# Binder mutations at the interface with a pyridoxamine 5'-phosphate oxidase domain

The target is a bacterial pyridoxamine 5'-phosphate oxidase N-terminal domain-containing protein.

Target sequence: MERLSVPPAIESRLRREWIAWFTTVRADGQPQPVPVWFLWEDGWFVIFSQPRTQKLRNIRANPRVSLHLNSDARGSEVVRFDGVAEIVPDGQPATAFPAMIEKYREGIRSLGMTPESFAREYSVQIRVRPTRLMHW

Starting binder sequence: DDDQSFTFLAEEGGAPTPADKEYVALRKEARKAVKSGSPEAEAKLEKLKTHVQKNPTKRIRDMYATFMTALYQ

Predicted starting complex, target first:
């Protein structure tokens, strides 16, 4: 079994929603949730980071991560993934992921960027293999 | 990759207002300061935040949310 089964309603949220909370763990054990842009593609999460960020340092020390979507204020519509992160050596740039560019085109433009300048600045590809899903 | 591209703003429902233009200028200064590790970064981010609080249109709030997410990604 190479892939976690993800319900279609949850896949729809992953394709539509702009942010997920990506939790990585510092070497001293401190969990650090941060909001990220992400692509759900072929059963993996793809995240592009600036180089030399804390989340990259955390992943290098401990590849166990979590991703969760926003719930409502009373805790309905919870979606949480456990996963294993990898910094992809010589990874393809964000411009090689047309679905990423289309999902975030408006956000990239609002930053005053092009797809090409976005890919240059957010040059580090992280991929996350989900290993468990908790939802309600 | 030019923060002066107001094409996005015009497409979103009209010419940039003075508040929109000031937002873009303050964002540019804050982004530069954060990326260079400037000791002024916190002050410039606070100035940007104050501008957003004083001019809380949907356009400015959406730009700010997008910027803050991207700044630390």
């Amino acid at each position: 079994m190479e892939r976690l089964s993800v319900p279609p309603a949850i896949e729809s949220r992953l394709r539509r929603e702009w942010i997920a909370w990506f939790t990585t763990v510092r070497a001293d054990g401190q969990p650090q949730p941060v909001p990220v842009w992400f692509l759900w593609e072929d059963g993996w999460f793809v995240i592009f980071s600036q180089p030399r960020t804390q989340k990259l340092r955390n992943i290098r020390a401990n590849p166990r991560v979590s991703l969760h979507l926003n719930s409502d204020a009373r805790g309905s519509e919870v979606v949480r993934f456990d996963g294993v992160a990898e910094i992809v050596p010589d990874g393809q740039p964000a411009t090689a992921f047309p679905a990423m560019i289309e999902k975030y085109r408006e956000g990239i433009r609002s930053l005053g960027m092009t797809p090409e300048s976005f890919a240059r600045e957010y040059s580090v590809q992280i991929r996350v293999r989900p290993t468990r899903l908790m939802h309600w | 990759d030019d923060d002066q591209s107001f094409t996005f703003l015009a497409e979103e429902g009209g010419a940039p207002t003075p508040a929109d233009k000031e937002y873009v200028a303050l964002r540019k200064e804050a982004r530069k300061a954060v990326k260079s590790g400037s000791p002024e970064a916190e002050a410039k981010l606070e100035k940007l935040k104050t501008h957003v609080q004083k001019n809380p249109t949907k356009r400015i709030r959406d730009m700010y949310a997008t910027f803050m997410t991207a700044l630390y990604q």

All structures and outcomes here are computed, not measured in an assay.

## The binder's termini and helix 4

Introduced into the binder, D1W, E11Q and Q73I give a predicted affinity that is severely compromised. At the C-terminus, isoleucine cannot make the hydrogen bonds from the Q73 side chain to the backbone of target W37 and F48. Q11 loses the salt bridge to target R109, and W1 finds no stable contact. Their separate costs are unresolved, and the starting sequence remains the working design.

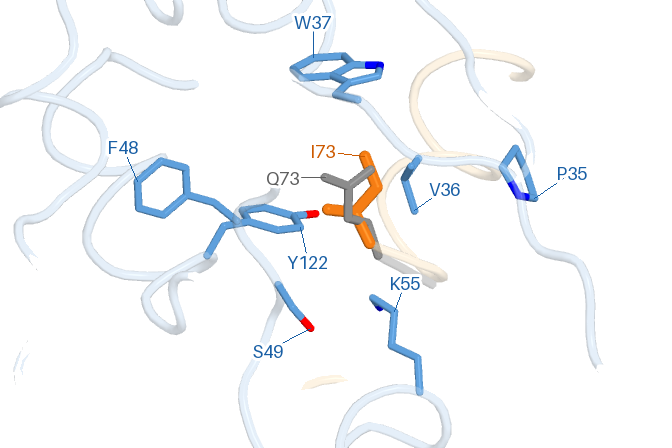
Q73I near target W37 and F48, with the old side chain gray, the new one orange and target residues blue. Throughout, dashed lines are the polar contacts of just the one model drawn; the text follows the consensus of the predictions, so the two can differ.

If K35A, A70E and L71V are introduced, binding is expected to weaken greatly. This candidate has no reliable bound structure to interpret. Plausible causes are the removal of K35's salt bridge to target E121 and the placement of a charge where A70 meets hydrophobic target L111.

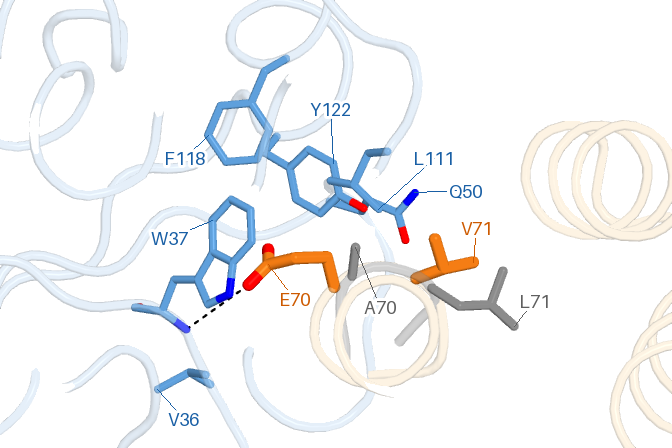
A70E and L71V with target Q50, L111 and Y122.

In our computational screen, T66I is predicted to leave binding essentially unchanged. On helix 4, isoleucine retains threonine's contacts with target W37, G107 and L111 and reaches W18 and S110, while binder F8 loses contact with target R109. The mutation is set aside.

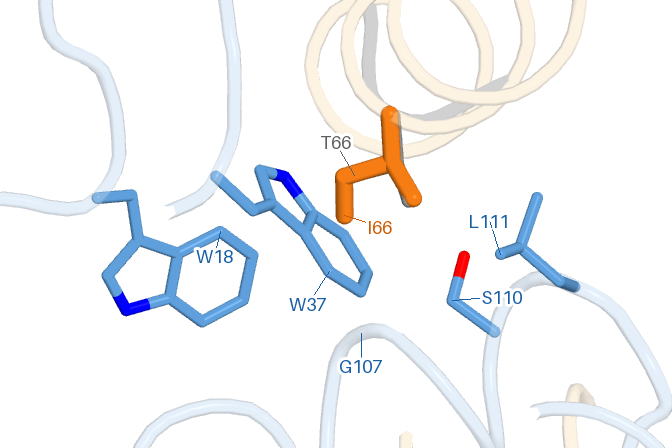
T66I beside target W18, W37 and L111.

## Helix 1 and the target segment around R109

Introduced into helix 1, T7Q gives a computed affinity that is conserved. Neither side chain engages the target consistently, which probably explains the tolerance. T7 stays.

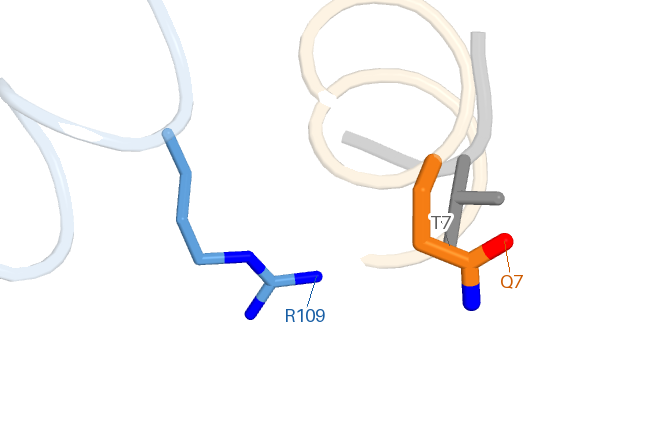
T7Q with target R109.

If Q4E is introduced, binding is predicted to stay about the same. Glutamate rests against target G112, where glutamine has no lasting contact, but this appears to add little and is not adopted.

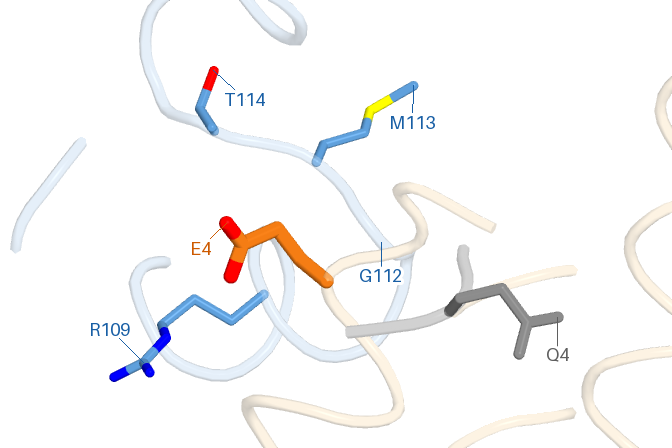
Q4E near target R109 and G112, with the old binder overlaid on the new pose.

## Helix 4 and the target's W37 surface

In the screen, D2Y, R31L and A70H together are predicted to have little effect on binding. H70 adds packing against target W37 and Y122, whereas L31 gives up a hydrogen bond to the target L111 backbone and Y2 has no stable partner. Gains and losses may cancel, and the working design stands.

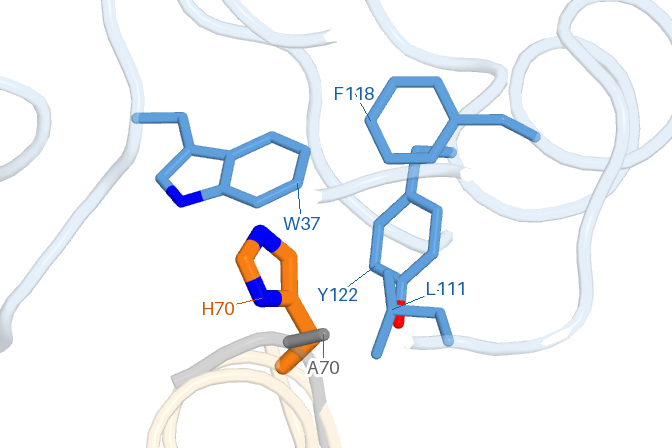
A70H among target W37, L111 and Y122.

Introduced into helix 4, T69V gives a predicted affinity that is improved. Threonine only grazes target I19, P35 and W37, while valine settles against I19 and P35. Exchanging a hydroxyl for a methyl preserves the branched shape and probably suits this nonpolar patch better. T69V enters the working design.

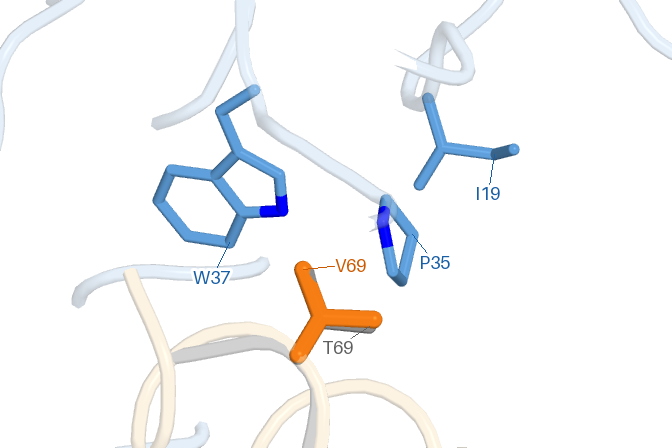
T69V beside target I19, P35 and W37.

If Q73V is introduced, modelled binding weakens sharply. Valine loses the hydrogen bonds to the backbone of target W37 and F48, and binder A70 and L71 lose theirs to target Q50. A branched, nonpolar side chain seems to fit poorly here and to unsettle the neighbouring helix end. Q73 stays.

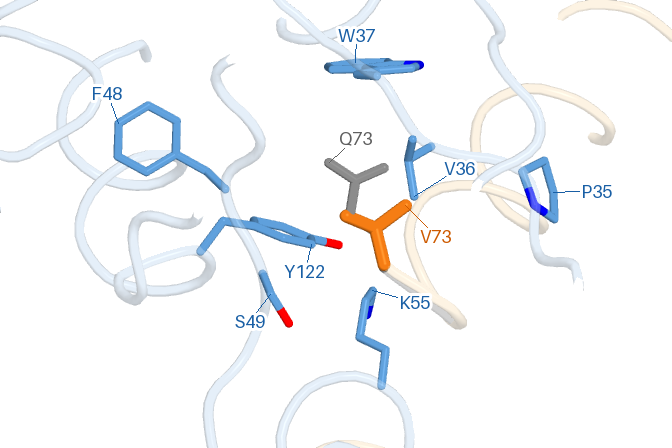
Q73V with target V36, W37 and F48.

## The binder's C-terminus and helices 1 and 2

In the screen, F8L, E11Q and Q73L are predicted to weaken binding. L8 keeps the same packing partners, but Q11 forfeits the salt bridge to target R109, and L73 cannot hydrogen-bond to target W37 and F48. Any of the three may contribute, and none is retained.

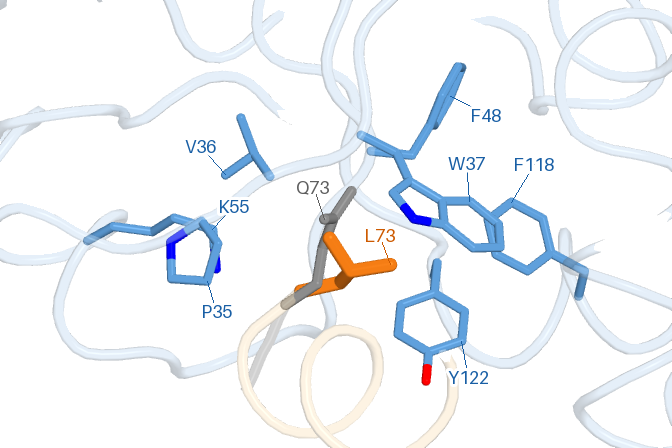
Q73L with target W37, F48 and Y122.

Introduced together, Q4E, F8Y and R27S give a computed affinity that is roughly conserved. E4 forms a salt bridge with target R109, and Y8 packs much as phenylalanine does. On helix 2, serine loses R27's hydrogen bond to the target S110 backbone and its contact with target L111, possibly offsetting a gain. The candidate is not adopted.

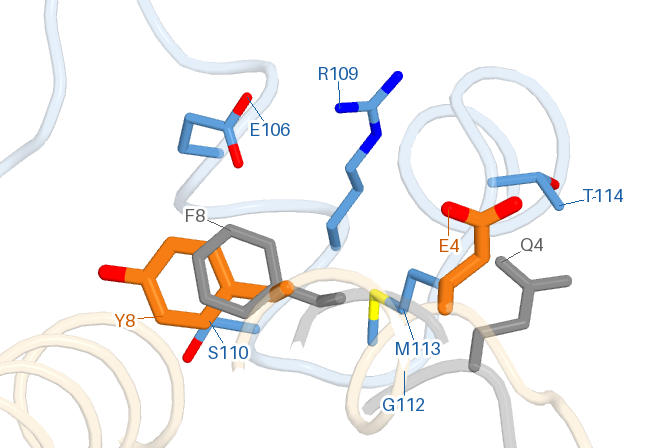
F8Y and Q4E along target E106, R109 and G112.

If R31V, Y72D and Q73R are introduced, binding is expected to weaken greatly. D72 gains a salt bridge to target K55, but V31 and R73 hold no stable contacts, and the binder's backbone bonds to target Q50 disappear. Arginine may be too long for this site or repelled by target K55. The working design is unchanged.

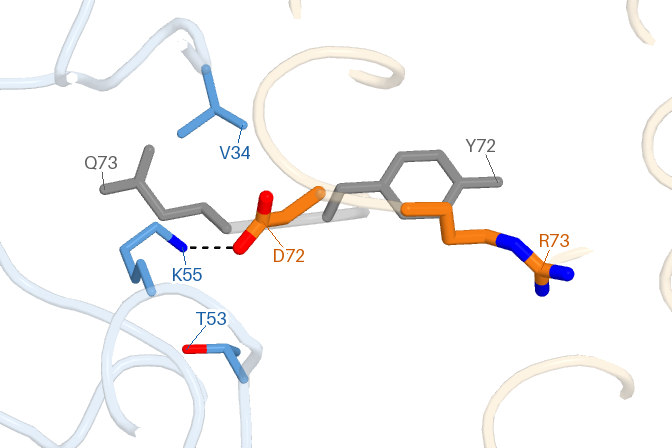
Q73R and Y72D near target V34, T53 and K55, with the old binder overlaid on the new pose.

## Helix 4 and the target surface around Y122

In the screen, F8Y, T66I and A70M are predicted to strengthen binding. M70 keeps alanine's backbone hydrogen bonds and extends its packing from target L111 to W37, F118 and Y122. I66 reaches target W18, and Y8 keeps its partners. Flexible, nonpolar methionine plausibly suits the aromatic cluster, and T66I alone has shown little effect, but no candidate isolates A70M. All three are carried forward.

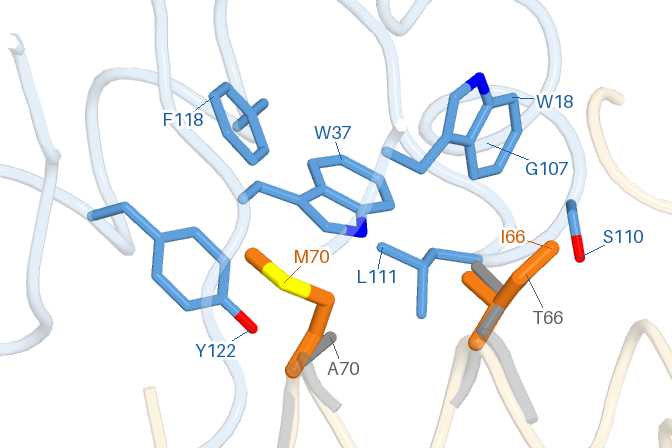
T66I and A70M against target W18, W37, F118 and Y122.

Introduced into this working design, E11D, K35R and Q73W give a predicted affinity that is greatly reduced. D11 and R35 preserve the salt bridges to target R109 and E121, which points to the bulky tryptophan as the likely cause. It loses the bonds to target W37, F48, S49 and K55, and binder residues 70 to 72 lose backbone bonds to target Q50 and K55. The candidate is dropped.

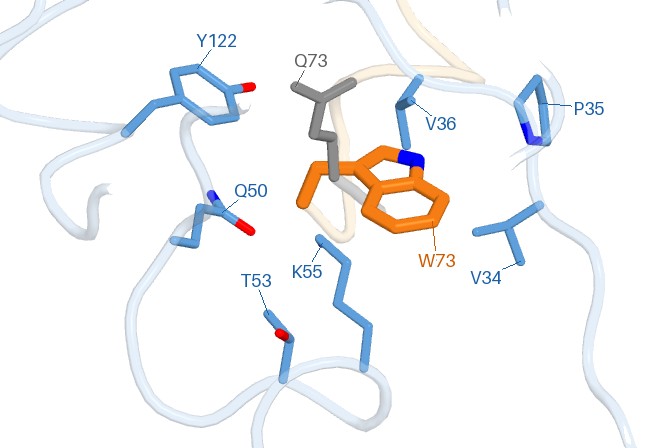
Q73W near target V34, V36, K55 and Y122.

## Helix 1 and target residues E106 to T114

If Q4E, L9I and E12N are introduced, binding is predicted to improve. E4 adds a salt bridge to target R109, N12 removes a negative charge close to target E106, and position 9 stays out of steady contact. Better charge matching is the likely reason, although the credit cannot be divided, and Q4E alone is neutral in the starting binder. All three join the working design.

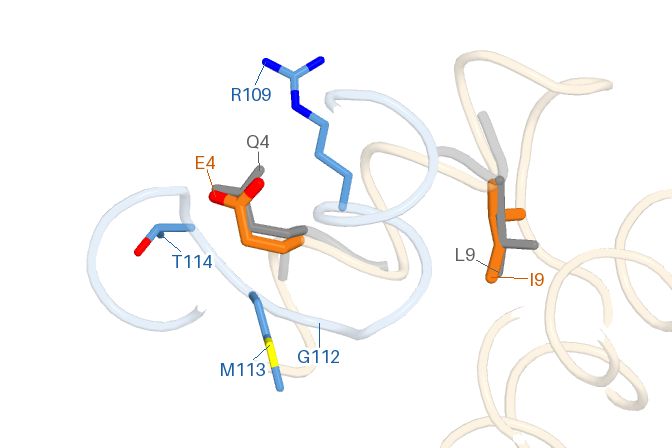
Q4E and L9I with target R109, G112, M113 and T114.

In the screen, E4Y, R31W and Y72M are predicted to leave binding about the same. Y4 loses the salt bridge but still lies along target G112 to T114. W31 trades a hydrogen bond to target L111 for contact with target E121. M72 keeps the bond to target K55, which uses the binder's backbone and so probably tolerates the exchange. None is kept.

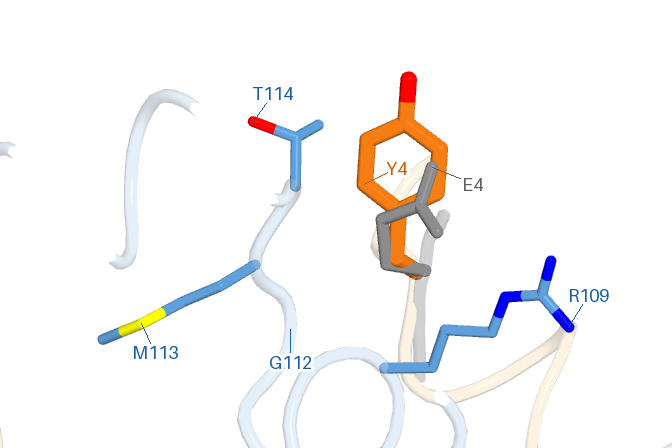
E4Y beside target R109 and G112 to T114.

Introduced into the binder, D1A, E4A and K35Y give a modelled affinity that is largely conserved. A1 loses a backbone bond to target G112, and the salt bridges from positions 4 and 35 disappear. A4 still touches target R109 and G112, and Y35 hydrogen-bonds to target Q50 and E121, but the contacts do not fully explain the tolerance. The working design stands.

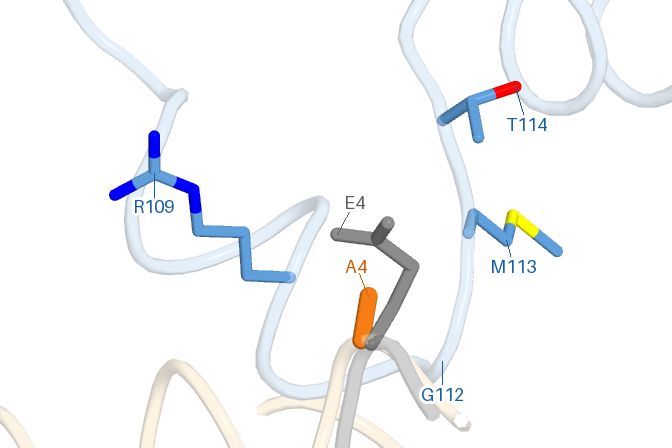
E4A beside target R109 and G112.

## The binder's C-terminus at target Q50 and K55

If R31L, F67H and Q73E are introduced, predicted binding weakens severely. Glutamate resembles glutamine in shape but lacks its hydrogen-bond donor. It pairs with target K55 and loses the bonds to target W37, F48 and S49. Nearby backbone bonds to target Q50 and K55 also go, while L31 and H67 loosen contact with target L111. The cost may be shared, and the candidate is discarded.

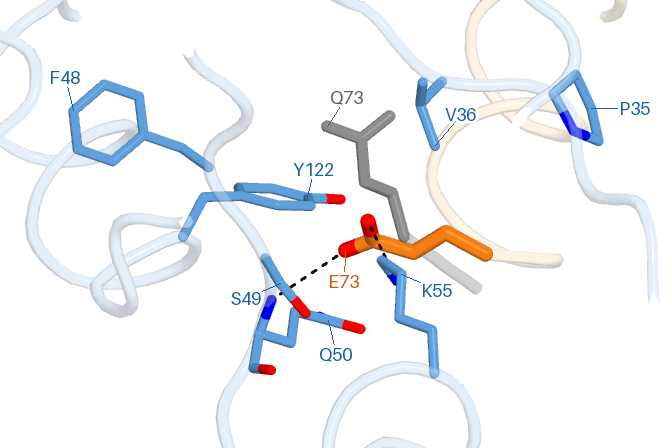
Q73E with target F48, Q50 and K55.

In the screen, S5T, L71V and Q73A are predicted to leave binding essentially unchanged. T5 reproduces serine's hydrogen bonds, V71 only brushes the target, and A73 keeps just its backbone bond to target Q50. The contacts do not explain why these losses cost so little. Possibly an ill-fitting side chain at position 73 does more harm than a small one. The mutations are not retained.

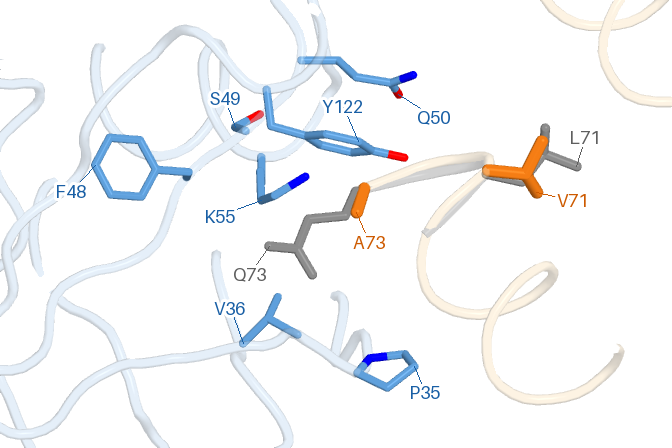
Q73A and L71V near target Q50, K55 and Y122.

## Helix 1 against target E106, R109 and S110

Introduced into the binder, Y8L gives a predicted affinity that is compromised. Leucine touches target E106, R109 and S110 just as tyrosine does, so the partners alone offer no explanation. A flat aromatic ring may cover this helical surface more fully. Y8 stays.

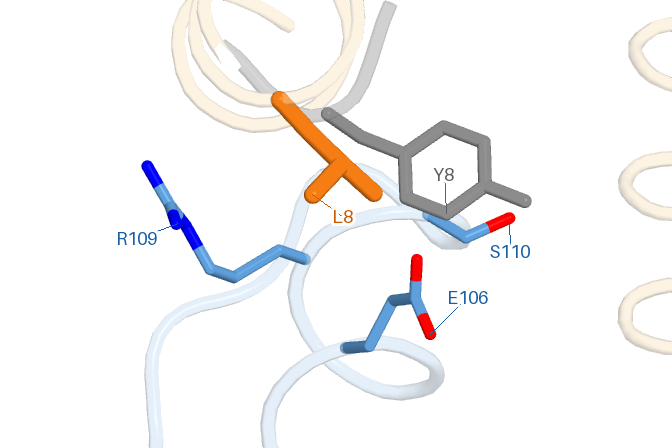
Y8L against target E106, R109 and S110.

## The whole interface

The best design carries Q4E, F8Y, L9I, E12N, T66I, T69V and A70M, and is predicted to bind far better than the starting binder.

Final binder sequence: DDDESFTYIAENGGAPTPADKEYVALRKEARKAVKSGSPEAEAKLEKLKTHVQKNPTKRIRDMYAIFMVMLYQ

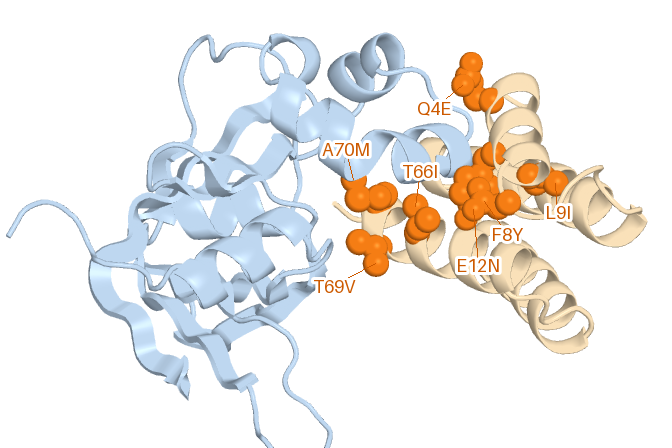
The final complex, with the target pale blue, the binder pale orange and side chains that differ from the start as orange spheres.

The predictions favor a nonpolar face on binder helix 4. Valine at position 69, against target I19 and P35, has the clearest support. I66 and M70, which cover target W18, W37, L111, F118 and Y122, are supported in combination with Y8. On helix 1, the predictions favor an aromatic ring over leucine at position 8, and apparently also acidic residues at 4 and 11 near target R109 with a neutral residue at 12 near target E106. Position 4 tolerates other side chains, however. Binder S5 and R27 hydrogen-bond to the target backbone around S110, while R31 and K35 add polar contacts that appear replaceable.

At the C-terminus, the predictions favor a binder backbone seated against target Q50 and K55, with glutamine at position 73 bonding to the backbone of target W37 and F48. Alanine is tolerated there in the one combination tried. Larger nonpolar or charged residues at 73 are best avoided, since every candidate carrying one is predicted to bind more weakly.